User: The target is a NUDIX hydrolase from Polyangium: MKRFVRVIIRTTQGRFLVLRELSRPWWNFPGGKVERDESPIEAARRELMEEVGLDVEPAELELIDHGVFDVRGVAWEGFFYFAHHVRGEAKPREGEDVVSLSWSTLEELSSLASLPGLLEDVARLVQTRGPSTRQR
The starting nanobody is: QVQLVETGGGLVQAGGSLRLSCAASGNISGMNVRGWFRQAPGKQRELVAAIRTSGRTGYADSVKGRFTISRDNTKGSVYLQMNSLKPEDTAVYYCAAFNKWLSSEGDDYWGRGTQVTVSS

Modelled complex:
Amino acid sequence: MKRFVRVIIRTTQGRFLVLRELSRPWWNFPGGKVERDESPIEAARRELMEEVGLDVEPAELELIDHGVFDVRGVAWEGFFYFAHHVRGEAKPREGEDVVSLSWSTLEELSSLASLPGLLEDVARLVQTRGPSTRQR
Amino acid sequence: QVQLVETGGGLVQAGGSLRLSCAASGNISGMNVRGWFRQAPGKQRELVAAIRTSGRTGYADSVKGRFTISRDNTKGSVYLQMNSLKPEDTAVYYCAAFNKWLSSEGDDYWGRGTQVTVSS
Repeated sequence: MKRFVRVIIRTTQGRFLVLRELSRPWWNFPGGKVERDESPIEAARRELMEEVGLDVEPAELELIDHGVFDVRGVAWEGFFYFAHHVRGEAKPREGEDVVSLSWSTLEELSSLASLPGLLEDVARLVQTRGPSTRQR
Repeated sequence: QVQLVETGGGLVQAGGSLRLSCAASGNISGMNVRGWFRQAPGKQRELVAAIRTSGRTGYADSVKGRFTISRDNTKGSVYLQMNSLKPEDTAVYYCAAFNKWLSSEGDDYWGRGTQVTVSS
């Protein structure tokens, strides 16, 4: 079964880290496909560093949602993590397909740019949690 | 094998209306977003409207109030009602189906497109 991860980070002001990739006209959480011989937690750490330059300890990743999808006849398993603490400054990484980053509120996530409120559904799941902490 | 097929394109006078349809042959149950994109000559393809399986919709600013996306949950068909058409709406319109969390175009389904031409 193929697997993917998404990582949710929220500020004290209720803003979520989202990115836009060259291949998509909408915003998404940092993340991507889990590689062969890689755990979902390892993939979450790798994708966060590769796409936005943030580091996270495995113990700071909480699995908050999990699902299975049939995508083009292949079963995919999705892992959605909330990051309780991250280190570094978020910015697009050279050589990646990420074209921009944004710290977006739930209201901004409900627009077409966040693609039919997709990010809003997951962001709502974390709304009752405290903010992610960041060490620069 | 899944195919998406657009119908309903054509030539229309400015101010007129068209209704596009997108039929799916095969199983797309894992594709939780259906969308309409358009591409004018010499321009990049852009998202026009999208609808989730929950029924929630979103629109590009340039078409809000004029276009309506809808879905027939029974047939899995998706529609784009286009009203108050303008010459700048002239493009090839594509329907697509995707999983909202996957970012590779190789994981998506795309139709072949239907031409919409709006004359002044």
Where do they meet?

Reply: The binder's CDR3 sets W101 into a largely hydrophobic pocket lined by target F4, F29, F80, L118, L119 and V122. Nearby lie the target's basic R6, R24, K33 and R72, while CDR1 runs alongside target D70. Numbering is sequential along each chain, not an antibody scheme. All structures and binding outcomes here are predictions, with no measurements behind them.

User: What does K100I do?

Reply: Predicted affinity rises. This CDR3 residue keeps its backbone hydrogen bond to target N28 and its contact with L118, and now also rests against N28 and L115. A nonpolar side chain probably suits these leucines better than a charged one. This design becomes the parent sequence.

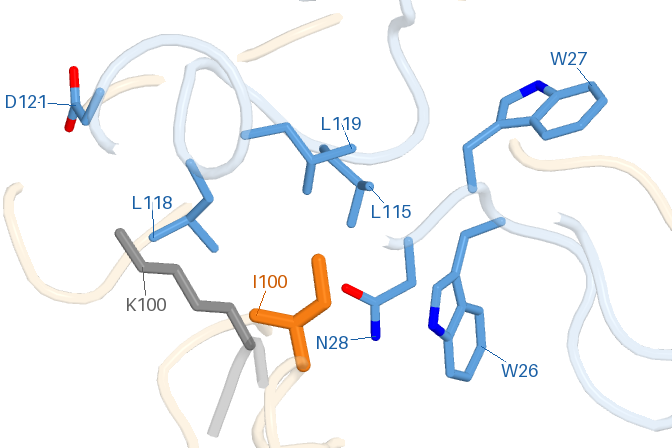
K100I near target N28, L115 and L118, with the old side chain gray, the new orange and target residues blue. The close-ups each come from a single predicted structure, whose polar contacts are dashed; a bond that most other predictions lack is treated as absent in the text.

User: And N27Q/S29E/G58I?

Reply: It is predicted to impair binding severely. In CDR2, I58 gains packing against target P116, but CDR1 loses the hydrogen bonds that N27 and S29 make to target R72. That loss may outweigh the gain, though no substitution is isolated.

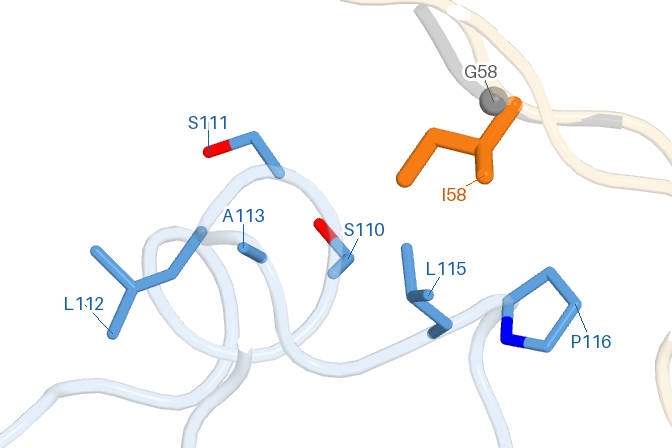
G58I beside target L112, L115 and P116.

User: What about S29D/G58R/N99R/D108E?

Reply: Predicted affinity falls sharply. The substitutions span all three CDRs, including S29, which hydrogen-bonds to target R72, and D108, which pairs with target R24. No reliable binding arrangement emerges, so the new contacts are unknown.

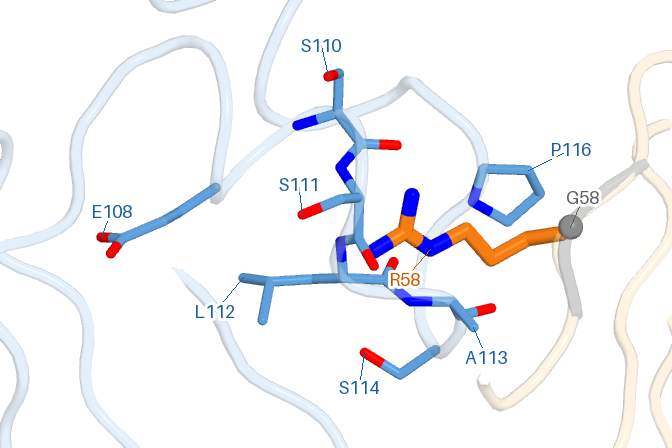
G58R laid onto the parent's pose, near target S111, L112 and P116.

User: How does R52H/Y59F/I100S/S103I fare?

Reply: It is expected to hurt badly. In CDR2, H52 lacks arginine's salt bridge to target D121, and the small S100 loses target N28 and L118. F59 only grazes the target. New packing by CDR3's I103 against target R24, W26 and L115 apparently cannot compensate.

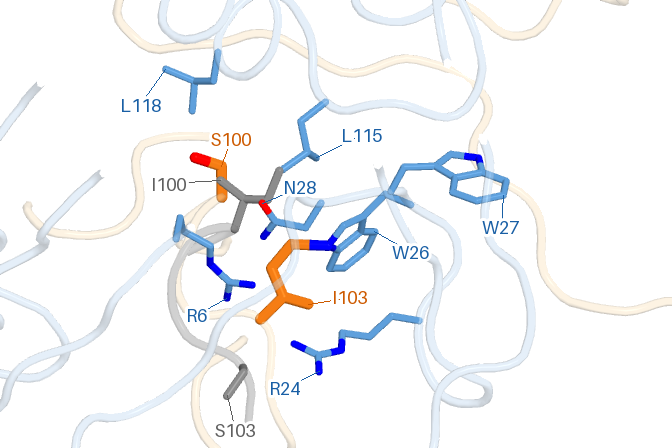
I100S and S103I among target R24, W26, N28 and L115.

User: What happens with R56S/F98I/S103D/G106E?

Reply: Predicted affinity increases. In CDR3, D103 forms a salt bridge with target R6, despite approaching the acidic E21, and the backbone of E106 hydrogen-bonds to target R72. I98 retains contact with target W26, while CDR2's S56 gives up a salt bridge to target E120. Added acids may suit this basic rim, but credit belongs to the set, which joins the parent sequence.

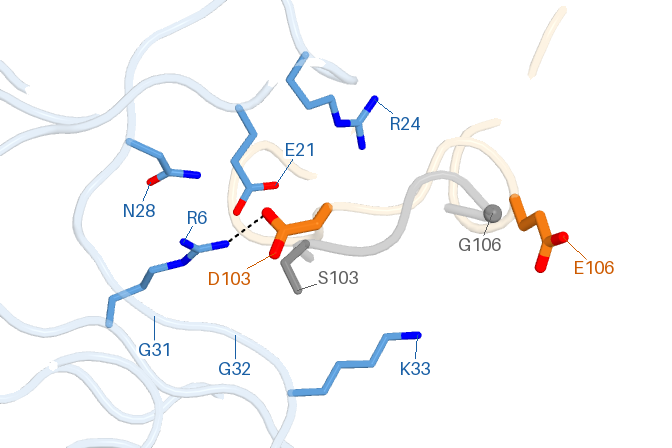
S103D and G106E near target R6, E21, R24 and K33.

User: And R52S/I100F/Y109E?

Reply: It is predicted to improve binding. The larger F100 extends its packing to target N28 and L119 while keeping W26, L115 and L118. In CDR3, E109 forms a salt bridge with target R72, and E106 gains one with target K33. Fuller packing and charge pairing plausibly offset the lost bridge between R52 and target D121. This is the new parent sequence.

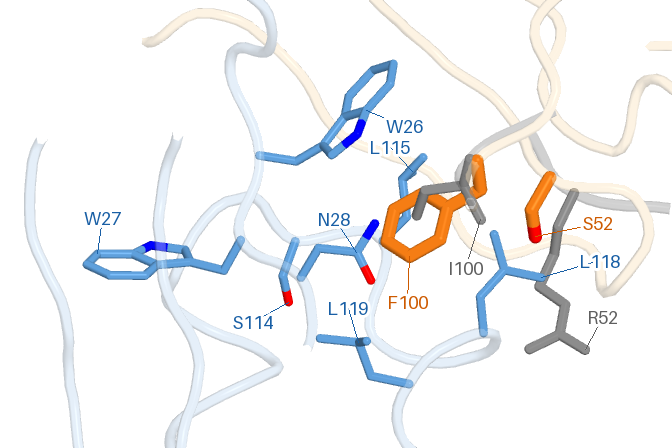
I100F and R52S with target W26, L115, L118 and L119.

User: What does N99Y/W101T/E109G do?

Reply: It is predicted to be very harmful, and the binder cannot be placed with confidence. Threonine is much too small to fill the pocket as W101 does, which is a likely cause. However, G109 also removes the charge facing target R72, and Y99 alters a residue touching target V71.

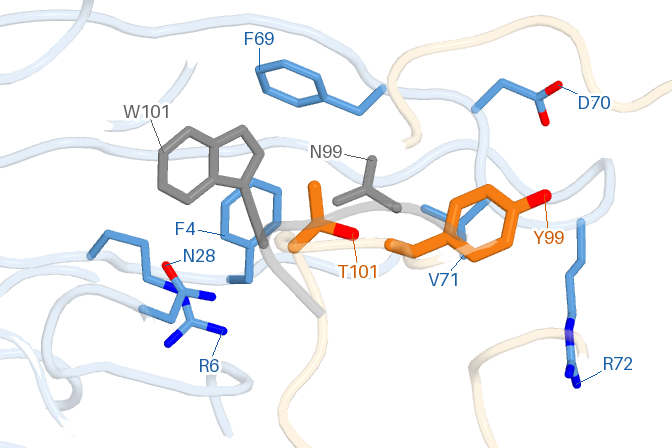
W101T and N99Y with target F4, R6, F69 and V71.

User: What about G30L alone?

Reply: Predicted affinity decreases steeply. G30 in CDR1 makes a backbone-to-backbone hydrogen bond with target D70, whereas L30 has no lasting contact. Glycine can adopt backbone shapes that are costly for other residues, and this pairing may depend on one.

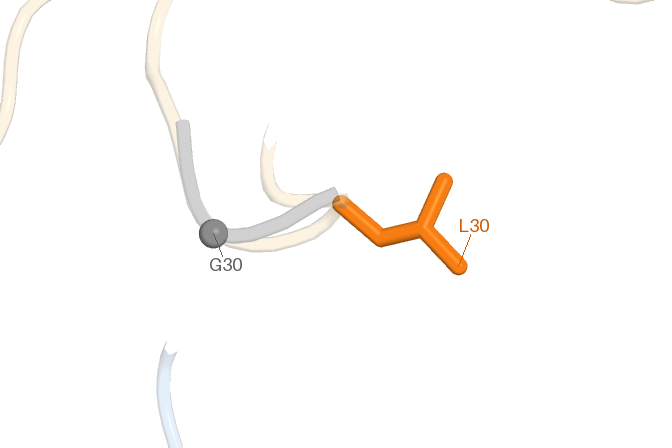
G30L, with the old binder laid onto the new pose.

User: And N99I?

Reply: It is expected to hurt considerably. Both side chains lie against target V71, but elsewhere in CDR3, W101 loses target F69, L102 loses target V71, and E106 loses its hydrogen bond to target R72. The branched isoleucine may shift the loop, even though it looks suited to a hydrophobic neighbor.

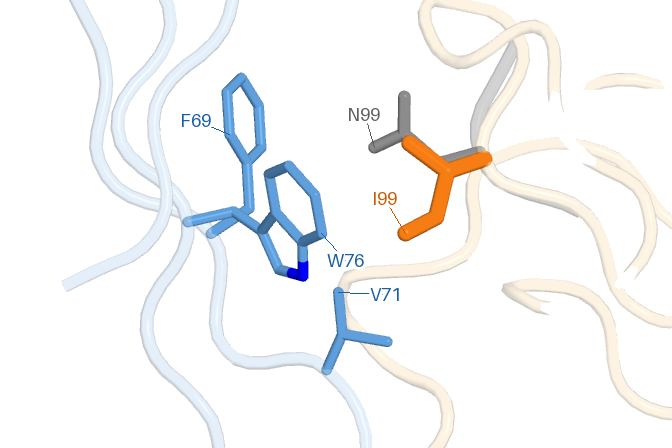
N99I beside target F69, V71 and W76.

User: How does S29V/I98L/S104R compare?

Reply: Predicted affinity falls. In CDR3, R104 brings positive charge close to target K2 and K33, and D103 loses its salt bridge to target R6. L98 still meets target W26, and V29 has no stable contact. Repulsion is a reasonable explanation, though R104 is not tested alone.

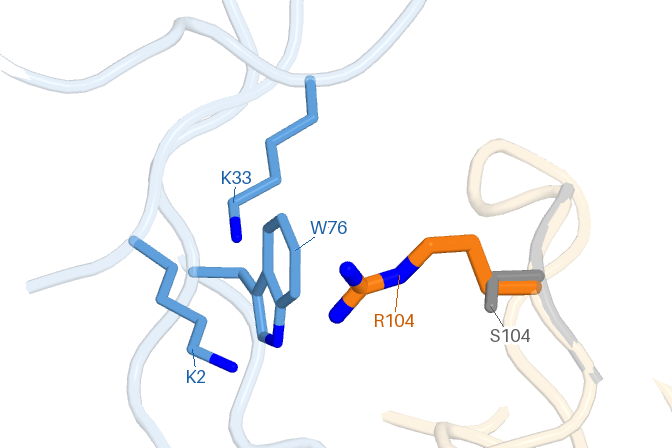
S104R near target K2, K33 and W76.

User: What about G30P/S56G/S104G/E109P?

Reply: It is predicted to impair binding greatly, with no dependable model of the complex. In the parent, G30 and S56 hydrogen-bond to the target backbone at D70 and G117, and E109 pairs with target R72. Proline restricts the backbone and lacks an amide hydrogen, so it might disrupt CDR1 and CDR3.

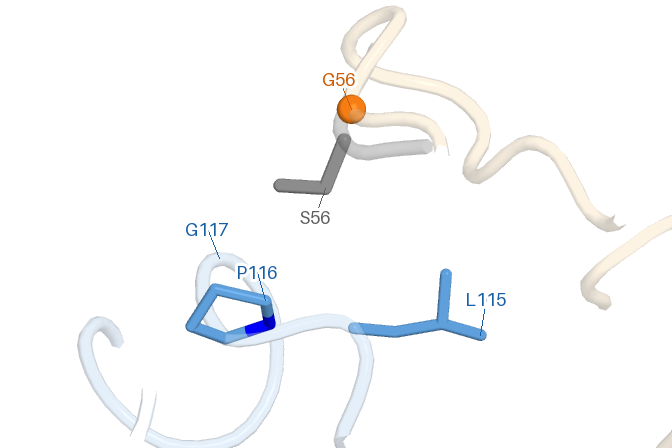
S56G laid onto the parent's pose, beside target L115, P116 and G117.

User: And S54A?

Reply: It is predicted to be harmless, with no clear gain. S54 in CDR2 only brushes target G117 and D121, and alanine makes no persistent contact, so the hydroxyl seems to contribute little. The parent sequence keeps S54.

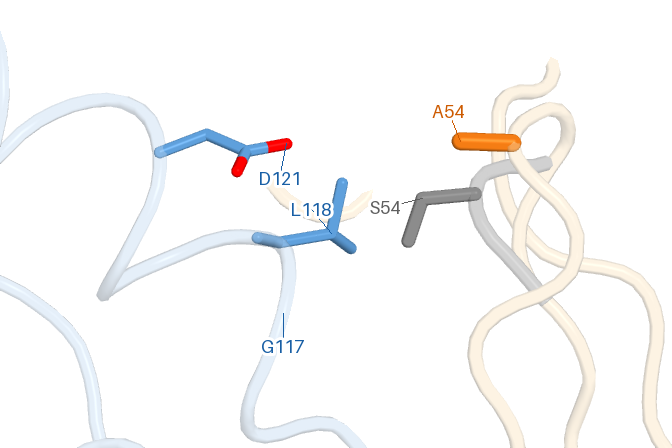
S54A near target G117, L118 and D121.

User: What does I98D do?

Reply: Predicted affinity falls a long way. D98 still touches target W26, but a carboxylate is probably a poor partner for a ring that otherwise meets phenylalanine, isoleucine or leucine. Binder N27 also loses its hydrogen bond to target D70, and D103 switches its salt bridge from target R6 to R24.

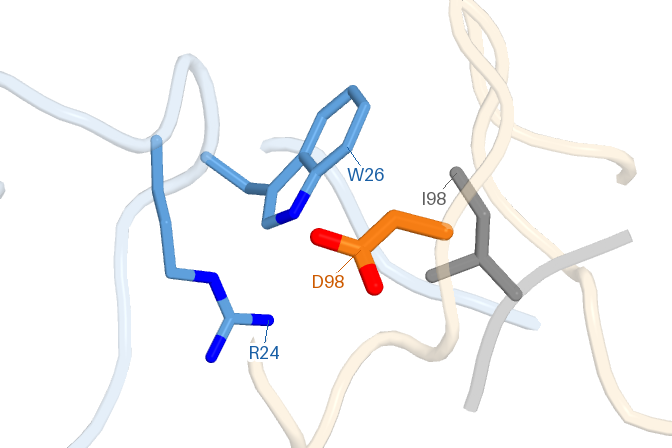
I98D beside target R24 and W26.

User: How about T57I/D103K/E109W?

Reply: Predicted affinity is essentially unchanged. K103 trades the bridge to target R6 for bridges to the acidic E21, E47 and E51, so either charge finds partners here. W109 lies against target R72 in place of a salt bridge, E106 loses its bridge to target K33, and I57 stays clear of the target. Gains and losses may cancel, and the parent sequence stands.

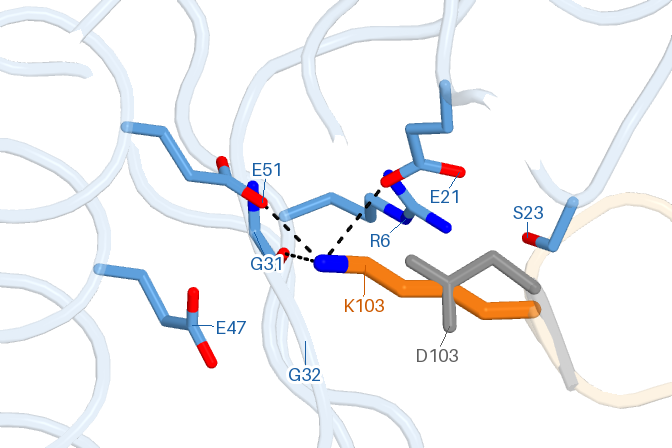
D103K among target R6, E21, E47 and E51.

User: And F100K?

Reply: It is predicted to be harmful. Lysine reaches the same target residues as phenylalanine and adds hydrogen bonds to the backbone of target W27 and S114, so its contacts alone do not explain the result. Burying a charge among leucines probably costs more than those bonds return, consistent with K100I.

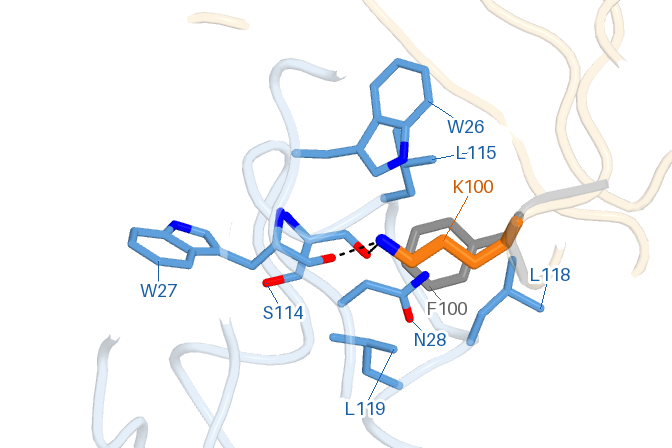
F100K with target W27, S114, L115 and L118.

User: Which design is best overall?

Reply: The parent sequence carrying R52S/R56S/F98I/K100F/S103D/G106E/Y109E, which has a confidently modelled interface and is predicted to bind far better than the start: QVQLVETGGGLVQAGGSLRLSCAASGNISGMNVRGWFRQAPGKQRELVAAISTSGSTGYADSVKGRFTISRDNTKGSVYLQMNSLKPEDTAVYYCAAINFWLDSEEDDEWGRGTQVTVSS

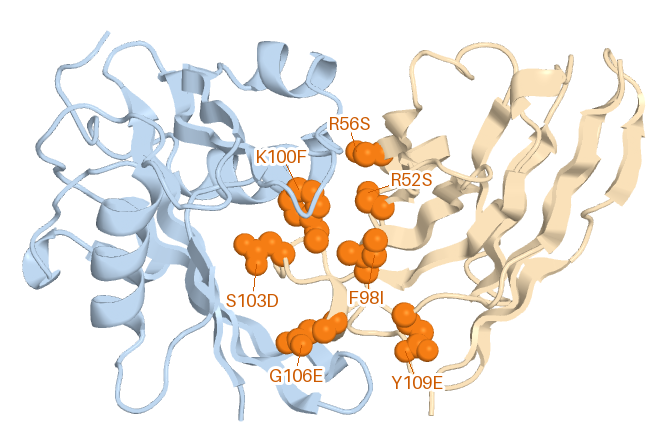
The final complex, with the target pale blue, the binder pale orange and side chains that differ from the start as orange spheres.

User: What does this target want from a binder?

Reply: The predictions favor a hydrophobic CDR3 center: W101 in the pocket, F100 against target L115, L118 and L119, L102 beside target F4 and W76, and a nonpolar residue at 98 on target W26. Around it, they favor acidic binder residues at 106 to 109 facing target K33, R24 and R72, although that evidence comes from combined substitutions. Binder 103 appears to accept either charge, 109 an aromatic ring, and 54 an alanine.

They also favor keeping G30 for backbone pairing with target D70, and N99, possibly for loop shape. They argue against aspartate at 98 and lysine at 100 and, less directly, against shrinking W101 or placing a positive charge at 104.